# Fitting a nanobody to a greasy strand surface with an acidic edge

This site asks a binder to do two kinds of chemistry side by side. The target, a DUF4258 domain-containing protein from unclassified Euryarchaeota, presents a nonpolar patch built largely on beta strands, with carboxylates close by. A binder has to cover the patch while leaving the nearby charged and polar groups with partners or access to water.

The target sequence, which may be one domain of the full protein, is: MLPFDIDEISIDVSKHFRNTWMRKWNWDQFDLREALREAYRVSRLGGMKWEVFVRKHGGKKLVIVYDAQTEEVFVITGAEG

The starting binder is a 122-residue nanobody (VHH): QVQLQESGGGLVQAGGSLRLSCAASGTIDRIRIMGWYRQAPGKERELVASITSRGRTEYADSVKGRFTISRDNAKNTVYLQMNSLKPEDTAVYYCAVEVLYLSGLGTTEYYWGQGTQVTVSS

Predicted starting complex, target first:
């Protein structure tokens, strides 16, 4: 279960995630939010950093920074599987 | 290292207006919160107004309706528009920012300006 409200959270992405993974996966911002909504595994790496596993045309992993105070998520990078 | 450059303070008659500015520069990933604090002689420093990266604002009760905080995220600059100034607003005003660094596990650092004097005469 996500540590934040997917309908209220602000989502931004690193240049790396946008230019590499979103481009490869052909995702726009709506695709990213939908993928996070469908998260099936979430684990905290420590501090503000989390791993989120989503199923959207295959398994994918997102590494995010979640700032609970500002209600913002920053997607840092991704991976297949 | 982050440096804050404040401007806009001075002497003004009661009922007048001033606009404070504070620009942040240096190594900055994201600025979570920008704000203004003030300290009058013999008093503790108090929050005047703050604004988050998403634009959510908070105001001290004593300034609500008279002061407006805003920020320009592209310029890393926060502004405080102070209207209907009262002698009780006389203080040194400090800019403060909280920076989020996205490296590692996500860490925050606080930075303070040197302060700018605001004096409101009757």
């Amino acid at each position: 279960m996500l540590p934040f409200d997917i309908d209220e959270i602000s989502i931004d992405v690193s240049k790396h995630f946008r230019n590499t993974w979103m481009r490869k996966w052909n995702w726009d911002q709506f695709d990213l939010r939908e993928a996070l909504r469908e998260a099936y595994r979430v684990s905290r790496l420590g501090g503000m950093k989390w791993e989120v596993f989503v199923r959207k045309h295959g398994g994918k992993k997102l590494v995010i920074v979640y700032d609970a105070q500002t209600e913002e998520v920053f997607v840092i990078t991704g991976a297949e599987g | 290292q982050v440096q804050l450059q404040e401007s806009g303070g001075g002497l003004v008659q009661a009922g007048g207006s001033l606009r404070l500015s504070c620009a942040a520069s240096g190594t900055i990933d994201r600025i979570r919160i920008m704000g203004w604090y003030r300290q009058a002689p013999g008093k503790e420093r108090e929050l005047v107004a703050s604004i988050t990266s998403r634009g959510r604002t908070e105001y001290a009760d004593s300034v609500k309706g008279r002061f407006t905080i805003s920020r320009d995220n592209a310029k890393n600059t926060v502004y405080l528009q102070m209207n209907s100034l009262k002698p009780e607003d006389t203080a040194v005003y400090y800019c403060a920012v909280e920076v989020l660094y996205l490296s590692g596990l996500g860490t925050t650092e606080y930075y303070w300006g040197q302060g700018t004097q605001v004096t409101v005469s009757s």

The structures are models, and every effect on binding is a prediction made from them, with nothing measured. Numbering runs sequentially along each chain, without an antibody numbering scheme.

At the start, the binder's CDR3 covers the nonpolar patch: L100 and L102 between them touch target M48, V65, F74 and I76, while G104 and L105 make backbone hydrogen bonds to target K49 and M48. Arginines in CDR1 and CDR2 meet target D12, D67 and E71, and binder S53 hydrogen bonds to target E72. Each variant makes one change to the incumbent, the best design so far, and is compared with it.

## L105->S

Putting serine at CDR3 position 105 is predicted to destabilize the complex. The leucine lies against target G46, and its backbone hydrogen bonds to the backbone of target M48. With serine, the model finds no reliable placement for the binder.

Serine can make the same backbone bond in principle, so the side chain probably matters. A target glycine leaves a flat stretch of backbone exposed, which a longer side chain can cover. Leucine stays.

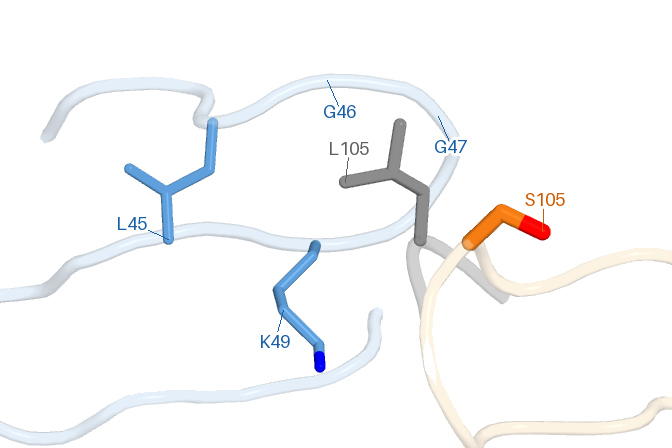
L105->S laid onto the earlier design's pose near target G46 and G47, with the old side chain gray, the new one orange and target residues blue, as in all the close-ups. In every panel, a dashed line is a polar contact in that particular model; the discussion ignores those that don't recur across predictions.

## G106->N

Predicted affinity is much lower with G106->N, one step further along CDR3. The glycine only grazes target M48, yet the asparagine variant has no well-defined binding mode.

Glycine takes up minimal room and allows backbone angles that most residues resist. Either property could matter beside the loop's backbone bonds to the target. The incumbent is unchanged.

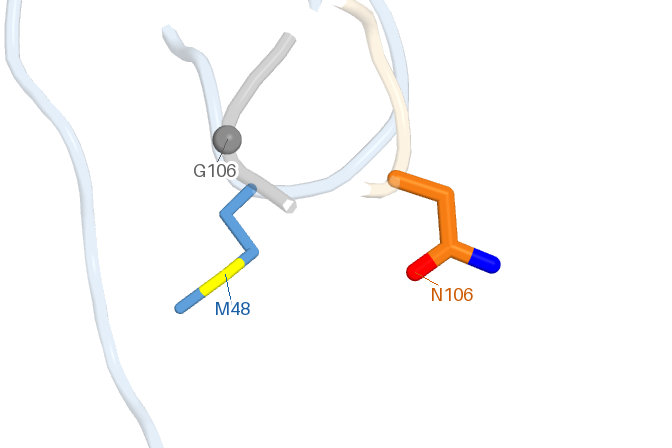
G106->N superimposed on the earlier design's pose, beside target M48.

## L102->F

The CDR3 change L102->F is predicted to stabilize the complex. Leucine sits against target V65, F74 and I76. Phenylalanine keeps those partners, and its backbone adds a hydrogen bond to target K49.

A broad ring plausibly covers this nonpolar patch more fully and may settle the loop closer to the target. The gain comes even though binder R54 and R56 lose their salt bridges to target E71 in this model. This variant becomes the incumbent.

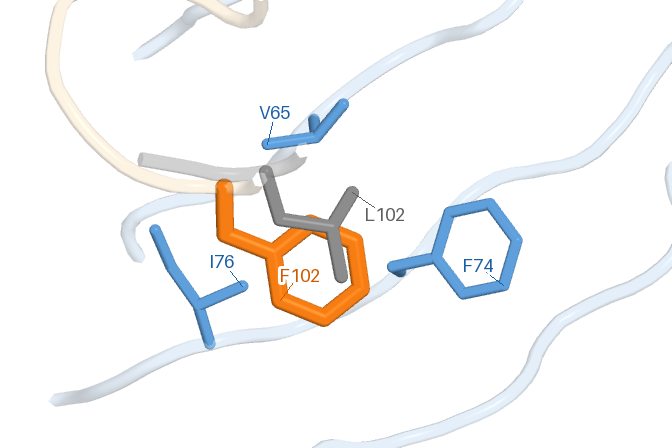
L102->F with target V65, F74 and I76.

## R54->K

By the model, the nanobody is less likely to bind after R54->K in CDR2. The incumbent's arginine rests against target S10 and E72 and hydrogen bonds to the backbone of target E71. Lysine retains only the contact with E72.

Both residues are positive, so the difference probably lies in shape. Arginine's flat guanidinium group reaches further and donates hydrogen bonds in more directions than lysine's compact amine. R54 is kept.

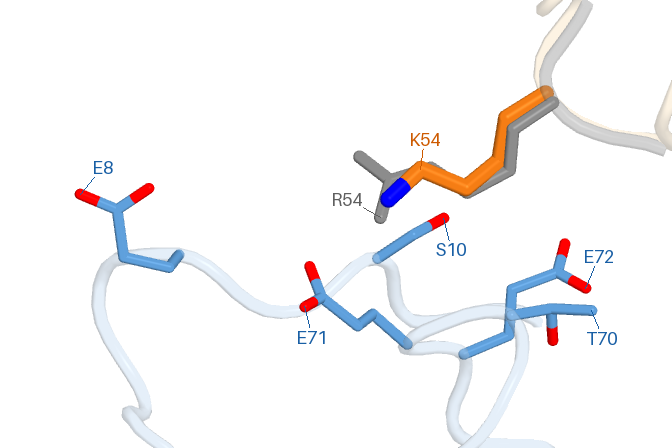
R54->K among target E8, S10, T70, E71 and E72.

## R30->S

With R30->S in CDR1, predicted affinity is higher. In the incumbent, R30 forms salt bridges with target D12 and E72 and touches target F74. Serine gives up the salt bridges and keeps the F74 contact, while binder R54 regains its bridge to target E71.

A salt bridge has to repay the cost of stripping water from its charges and immobilizing long side chains. The ones at position 30 may not do so, or removing this arginine may let CDR2 sit better. S30 joins F102 in the incumbent.

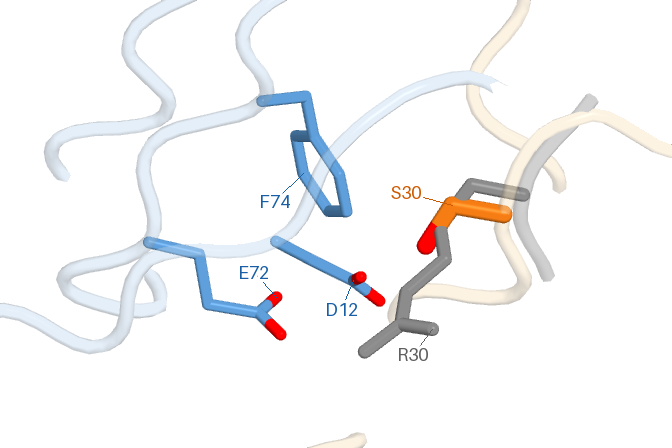
R30->S near target D12, E72 and F74.

## R32->E

Reversing the charge at CDR1 position 32 is predicted to destabilize the complex severely. The arginine forms a salt bridge with target D67 and a hydrogen bond with target Q69. The glutamate variant cannot be placed on the target with confidence.

In the old orientation, its carboxylate would face D67, so repulsion is a likely contributor, on top of the loss of arginine's hydrogen bond donors. The change is dropped.

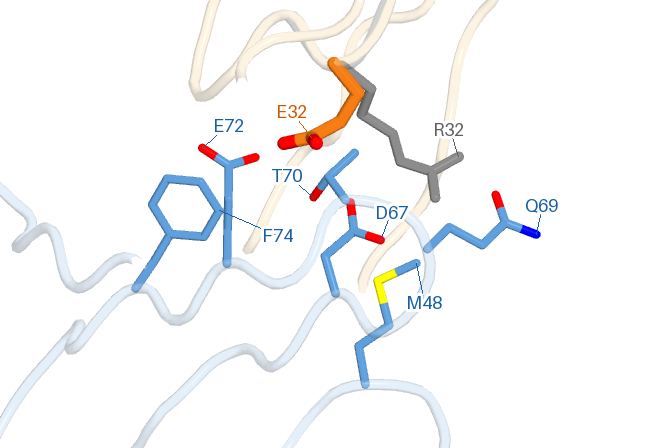
R32->E laid onto the earlier design's pose, with target residues including D67, Q69 and E72.

## R54->Y

Tyrosine at CDR2 position 54 makes the nanobody far less likely to bind, by the model. In the present incumbent, R54 hydrogen bonds to the backbones of target E8 and E71, lies against S10 and E72, and pairs with the charge of E71. No dependable complex emerges with tyrosine.

Tyrosine offers a flat surface, but it is neutral, stiffer and a more limited donor. Taken with the lysine result, this suggests that the site needs charge and hydrogen bonding geometry together. Arginine remains.

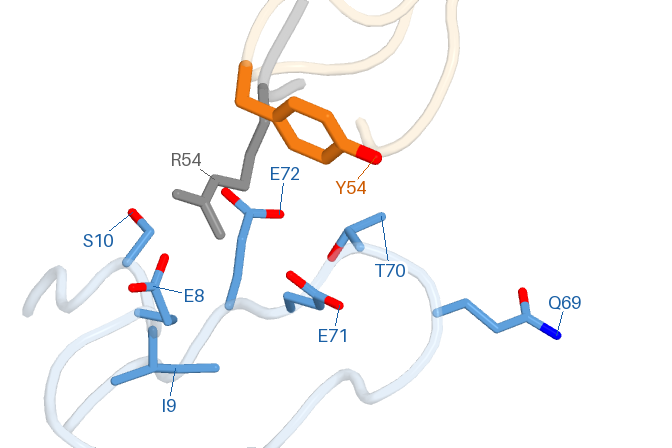
R54->Y superimposed on the earlier design's pose, near target E8, S10, E71 and E72.

## L100->G

Predicted affinity falls sharply with L100->G in CDR3. Leucine nestles against target M48 and F74, and without it the model does not settle on a bound arrangement.

Removing the side chain would uncover nonpolar surface next to binder F102 and also make the loop more flexible. Both effects could contribute, and this variant cannot separate them. The incumbent keeps L100.

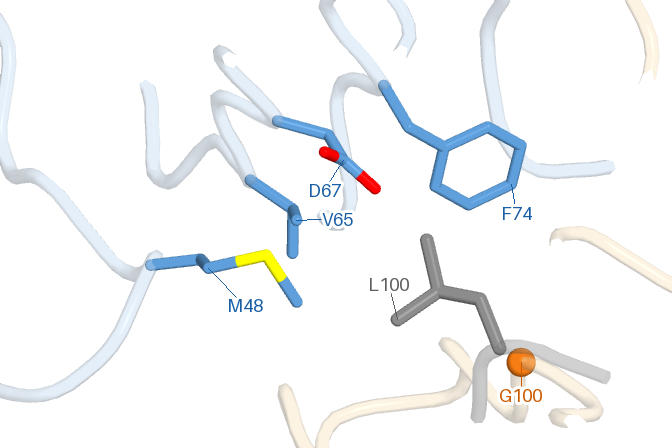
L100->G with target M48, V65, D67 and F74.

## G106->S

The change G106->S in CDR3 is predicted to destabilize the complex greatly. Glycine merely brushes target M48 and K49, whereas serine makes fuller contact with M48 and reaches V65.

The added contact does not account for the loss. Since asparagine also fares badly, a reasonable inference is that the loop needs glycine's conformational freedom, or that a polar side chain is costly against these nonpolar residues. G106 stays.

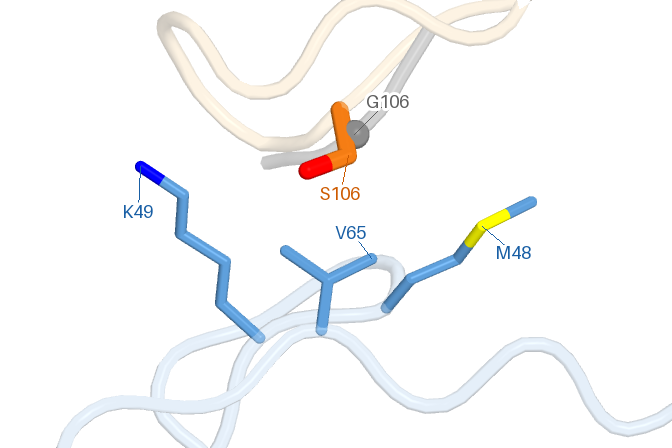
G106->S beside target M48, K49 and V65.

## R32->K

Swapping the CDR1 arginine at position 32 for lysine gives a much lower predicted affinity. Arginine bridges to target D67 while hydrogen bonding to target Q69, and the lysine variant has no convincing docked position.

Charge reversal therefore cannot be the whole story at this position. The guanidinium group probably spans D67 and Q69 in a way that a single amine cannot. R32 is retained.

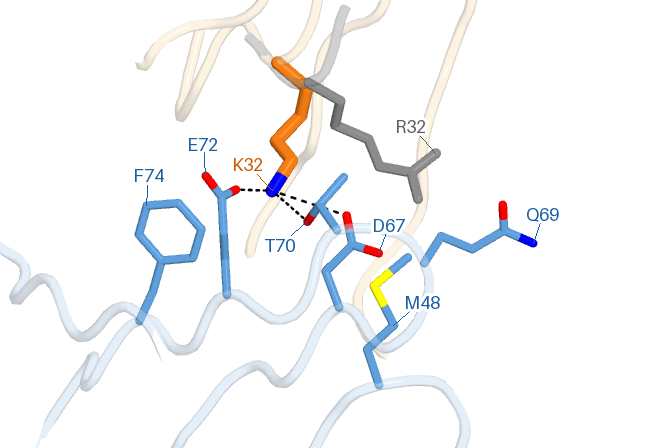
R32->K among target residues including D67, Q69 and E72.

## F102->V

By the model, binding is much less likely with F102->V in CDR3. Phenylalanine covers target V65, F74 and I76, and its backbone bonds to target K49. With valine, the binder's placement becomes uncertain.

Valine is nonpolar, but it is short and branches next to the backbone. It probably cannot reach across the patch as phenylalanine or the original leucine does. The incumbent stands.

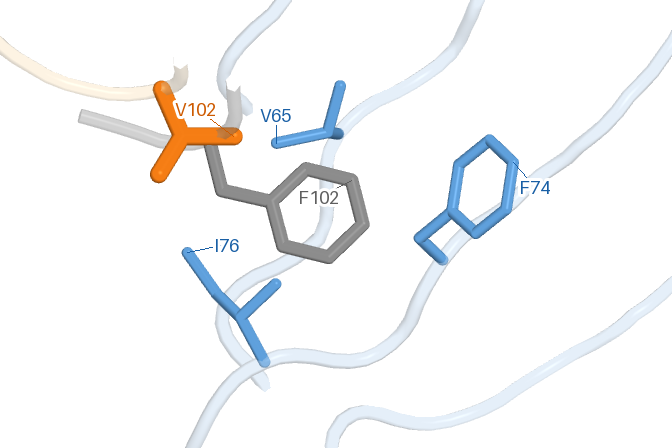
F102->V laid onto the earlier design's pose, facing target V65, F74 and I76.

## F102->D

Aspartate at the same position, F102->D, is predicted to destabilize the complex strongly. The ring's contacts with target V65, F74 and I76 give way to a model with no trustworthy binding mode.

A short, charged side chain would cover little of the patch and lose water against surfaces that cannot hydrogen bond to it. Target K49 is nearby, but nothing indicates a compensating salt bridge. Phenylalanine stays.

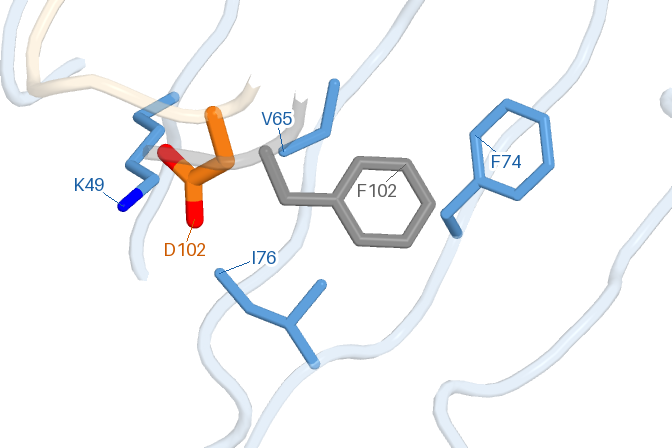
F102->D superimposed on the earlier design's pose, with target K49, V65, F74 and I76.

## L105->E

Predicted affinity is lower for L105->E in CDR3. Glutamate preserves leucine's contact with target G46 and the backbone bond to target M48. It also touches target G47 and hydrogen bonds to that residue's backbone.

The extra bond may be too little to pay for partly dehydrating a carboxylate. With serine also losing, this flat spot appears to prefer a nonpolar cover, so leucine is kept.

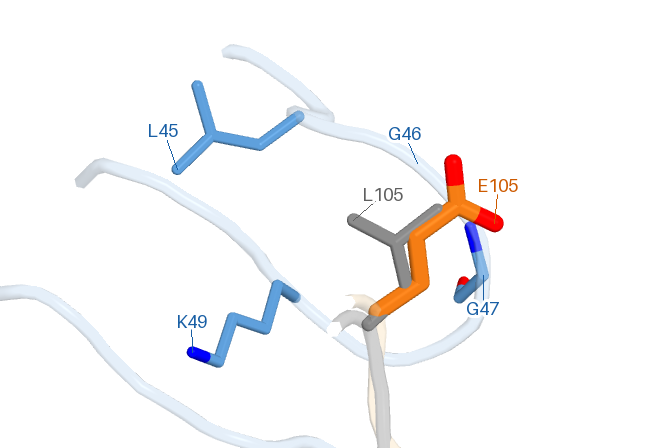
L105->E near target L45, G46, G47 and K49.

## I28->F

The CDR1 change I28->F makes the nanobody more likely to bind, by the model. Neither isoleucine nor phenylalanine makes a persistent contact with the target, so the contacts do not explain the gain.

The ring might help shape the loop that carries S30 and R32, but that is conjecture. F28 is carried forward with S30 and F102.

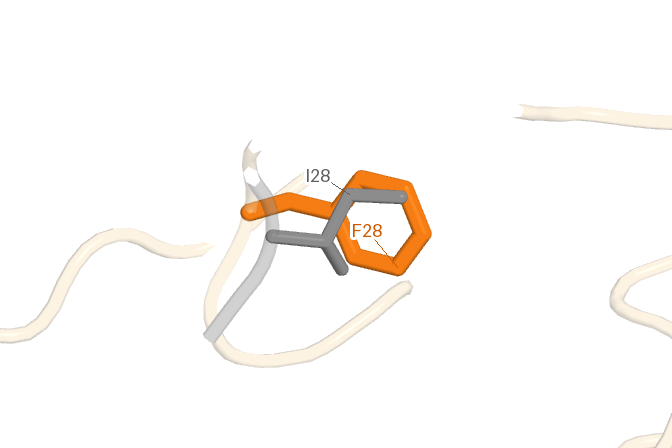
I28->F, with no target residue close enough to be drawn.

## F102->Y

A large drop in predicted affinity follows F102->Y in CDR3. Phenylalanine still lies against target V65, F74 and I76, with its backbone bonded to target K49. The tyrosine variant yields no clear bound structure.

The only addition is a hydroxyl at the tip of the ring. It may collide with the target or be buried without a good partner, which suggests a close, nonpolar fit. The incumbent keeps F102.

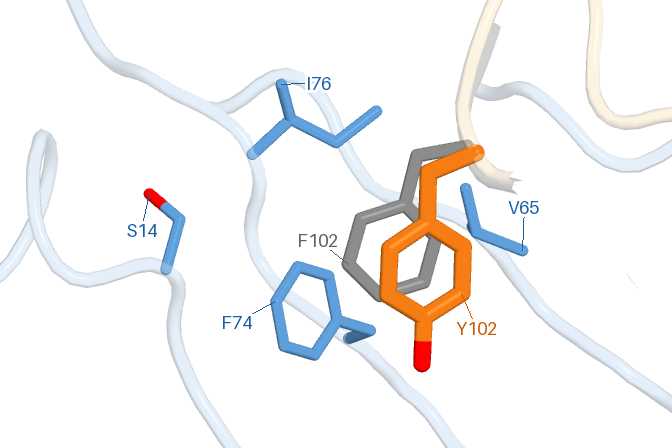
F102->Y with target S14, V65, F74 and I76.

## I31->V

Predicted affinity is essentially unchanged by I31->V in CDR1. Neither residue is in steady contact with the target. Valine keeps the branched, nonpolar character with one carbon fewer, which the loop seems to tolerate. With no clear gain, I31 remains.

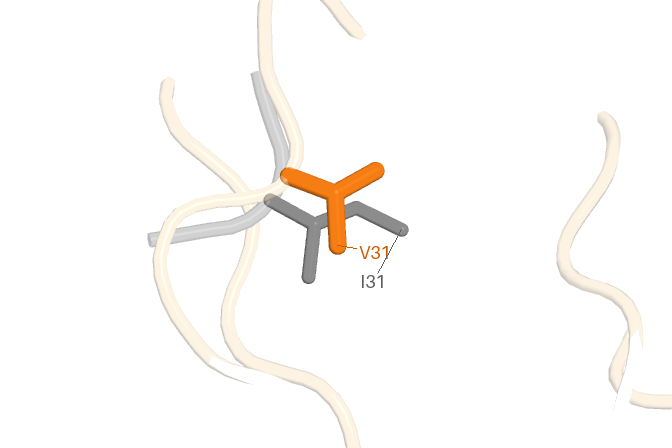
I31->V, with no target residue near enough to show.

## F102->L

Restoring the original leucine with F102->L is predicted to destabilize the complex. Leucine still touches target V65, F74 and I76, but the backbone hydrogen bond to target K49 disappears.

This mirrors the earlier L102->F result, now with F28 and S30 present. The preference for phenylalanine holds in both backgrounds, and the incumbent is unchanged.

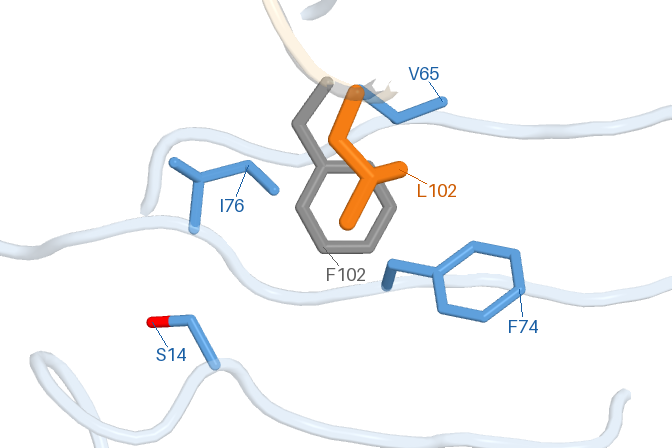
F102->L with target S14, V65, F74 and I76.

## The resulting design

The best design overall carries I28->F, R30->S and L102->F. Its interface is modelled with confidence, and its predicted affinity is far higher than that of the starting nanobody.

Its sequence is: QVQLQESGGGLVQAGGSLRLSCAASGTFDSIRIMGWYRQAPGKERELVASITSRGRTEYADSVKGRFTISRDNAKNTVYLQMNSLKPEDTAVYYCAVEVLYFSGLGTTEYYWGQGTQVTVSS

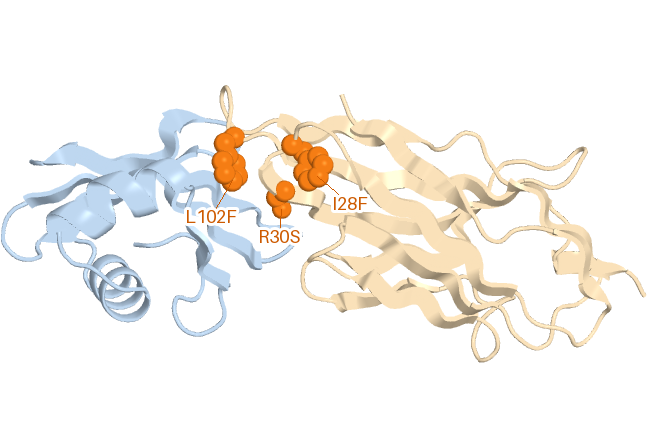
The whole final complex, with the target pale blue, the binder pale orange and the side chains that differ from the start as orange spheres.

## What this target wants from a binder

The predictions favor sizeable nonpolar side chains over target M48, V65, F74 and I76, supplied by binder L100 and F102. Position 102 is selective: leucine does worse than phenylalanine, and valine, aspartate and tyrosine do far worse. Further along CDR3, they favor leucine over serine or glutamate at 105, against target G46, and glycine over serine or asparagine at 106. The backbones of binder 102, 104 and 105 bond to target K49 and M48, so the shape of this loop is worth preserving.

At the acidic edge, the predictions favor arginine at binder 32, facing target D67 and Q69, and at 54, facing target E8, E71 and E72. Lysine is a poor substitute at both. Binder S53 and R56 also contact this edge but are untested. Position 30 does better with serine despite the lost salt bridges, and phenylalanine is favored at 28 for reasons the contacts do not reveal.

The changes to avoid, by these predictions, are shrinking the nonpolar anchors, putting polar groups on the greasy patch, replacing G106, and giving up the arginines at 32 and 54.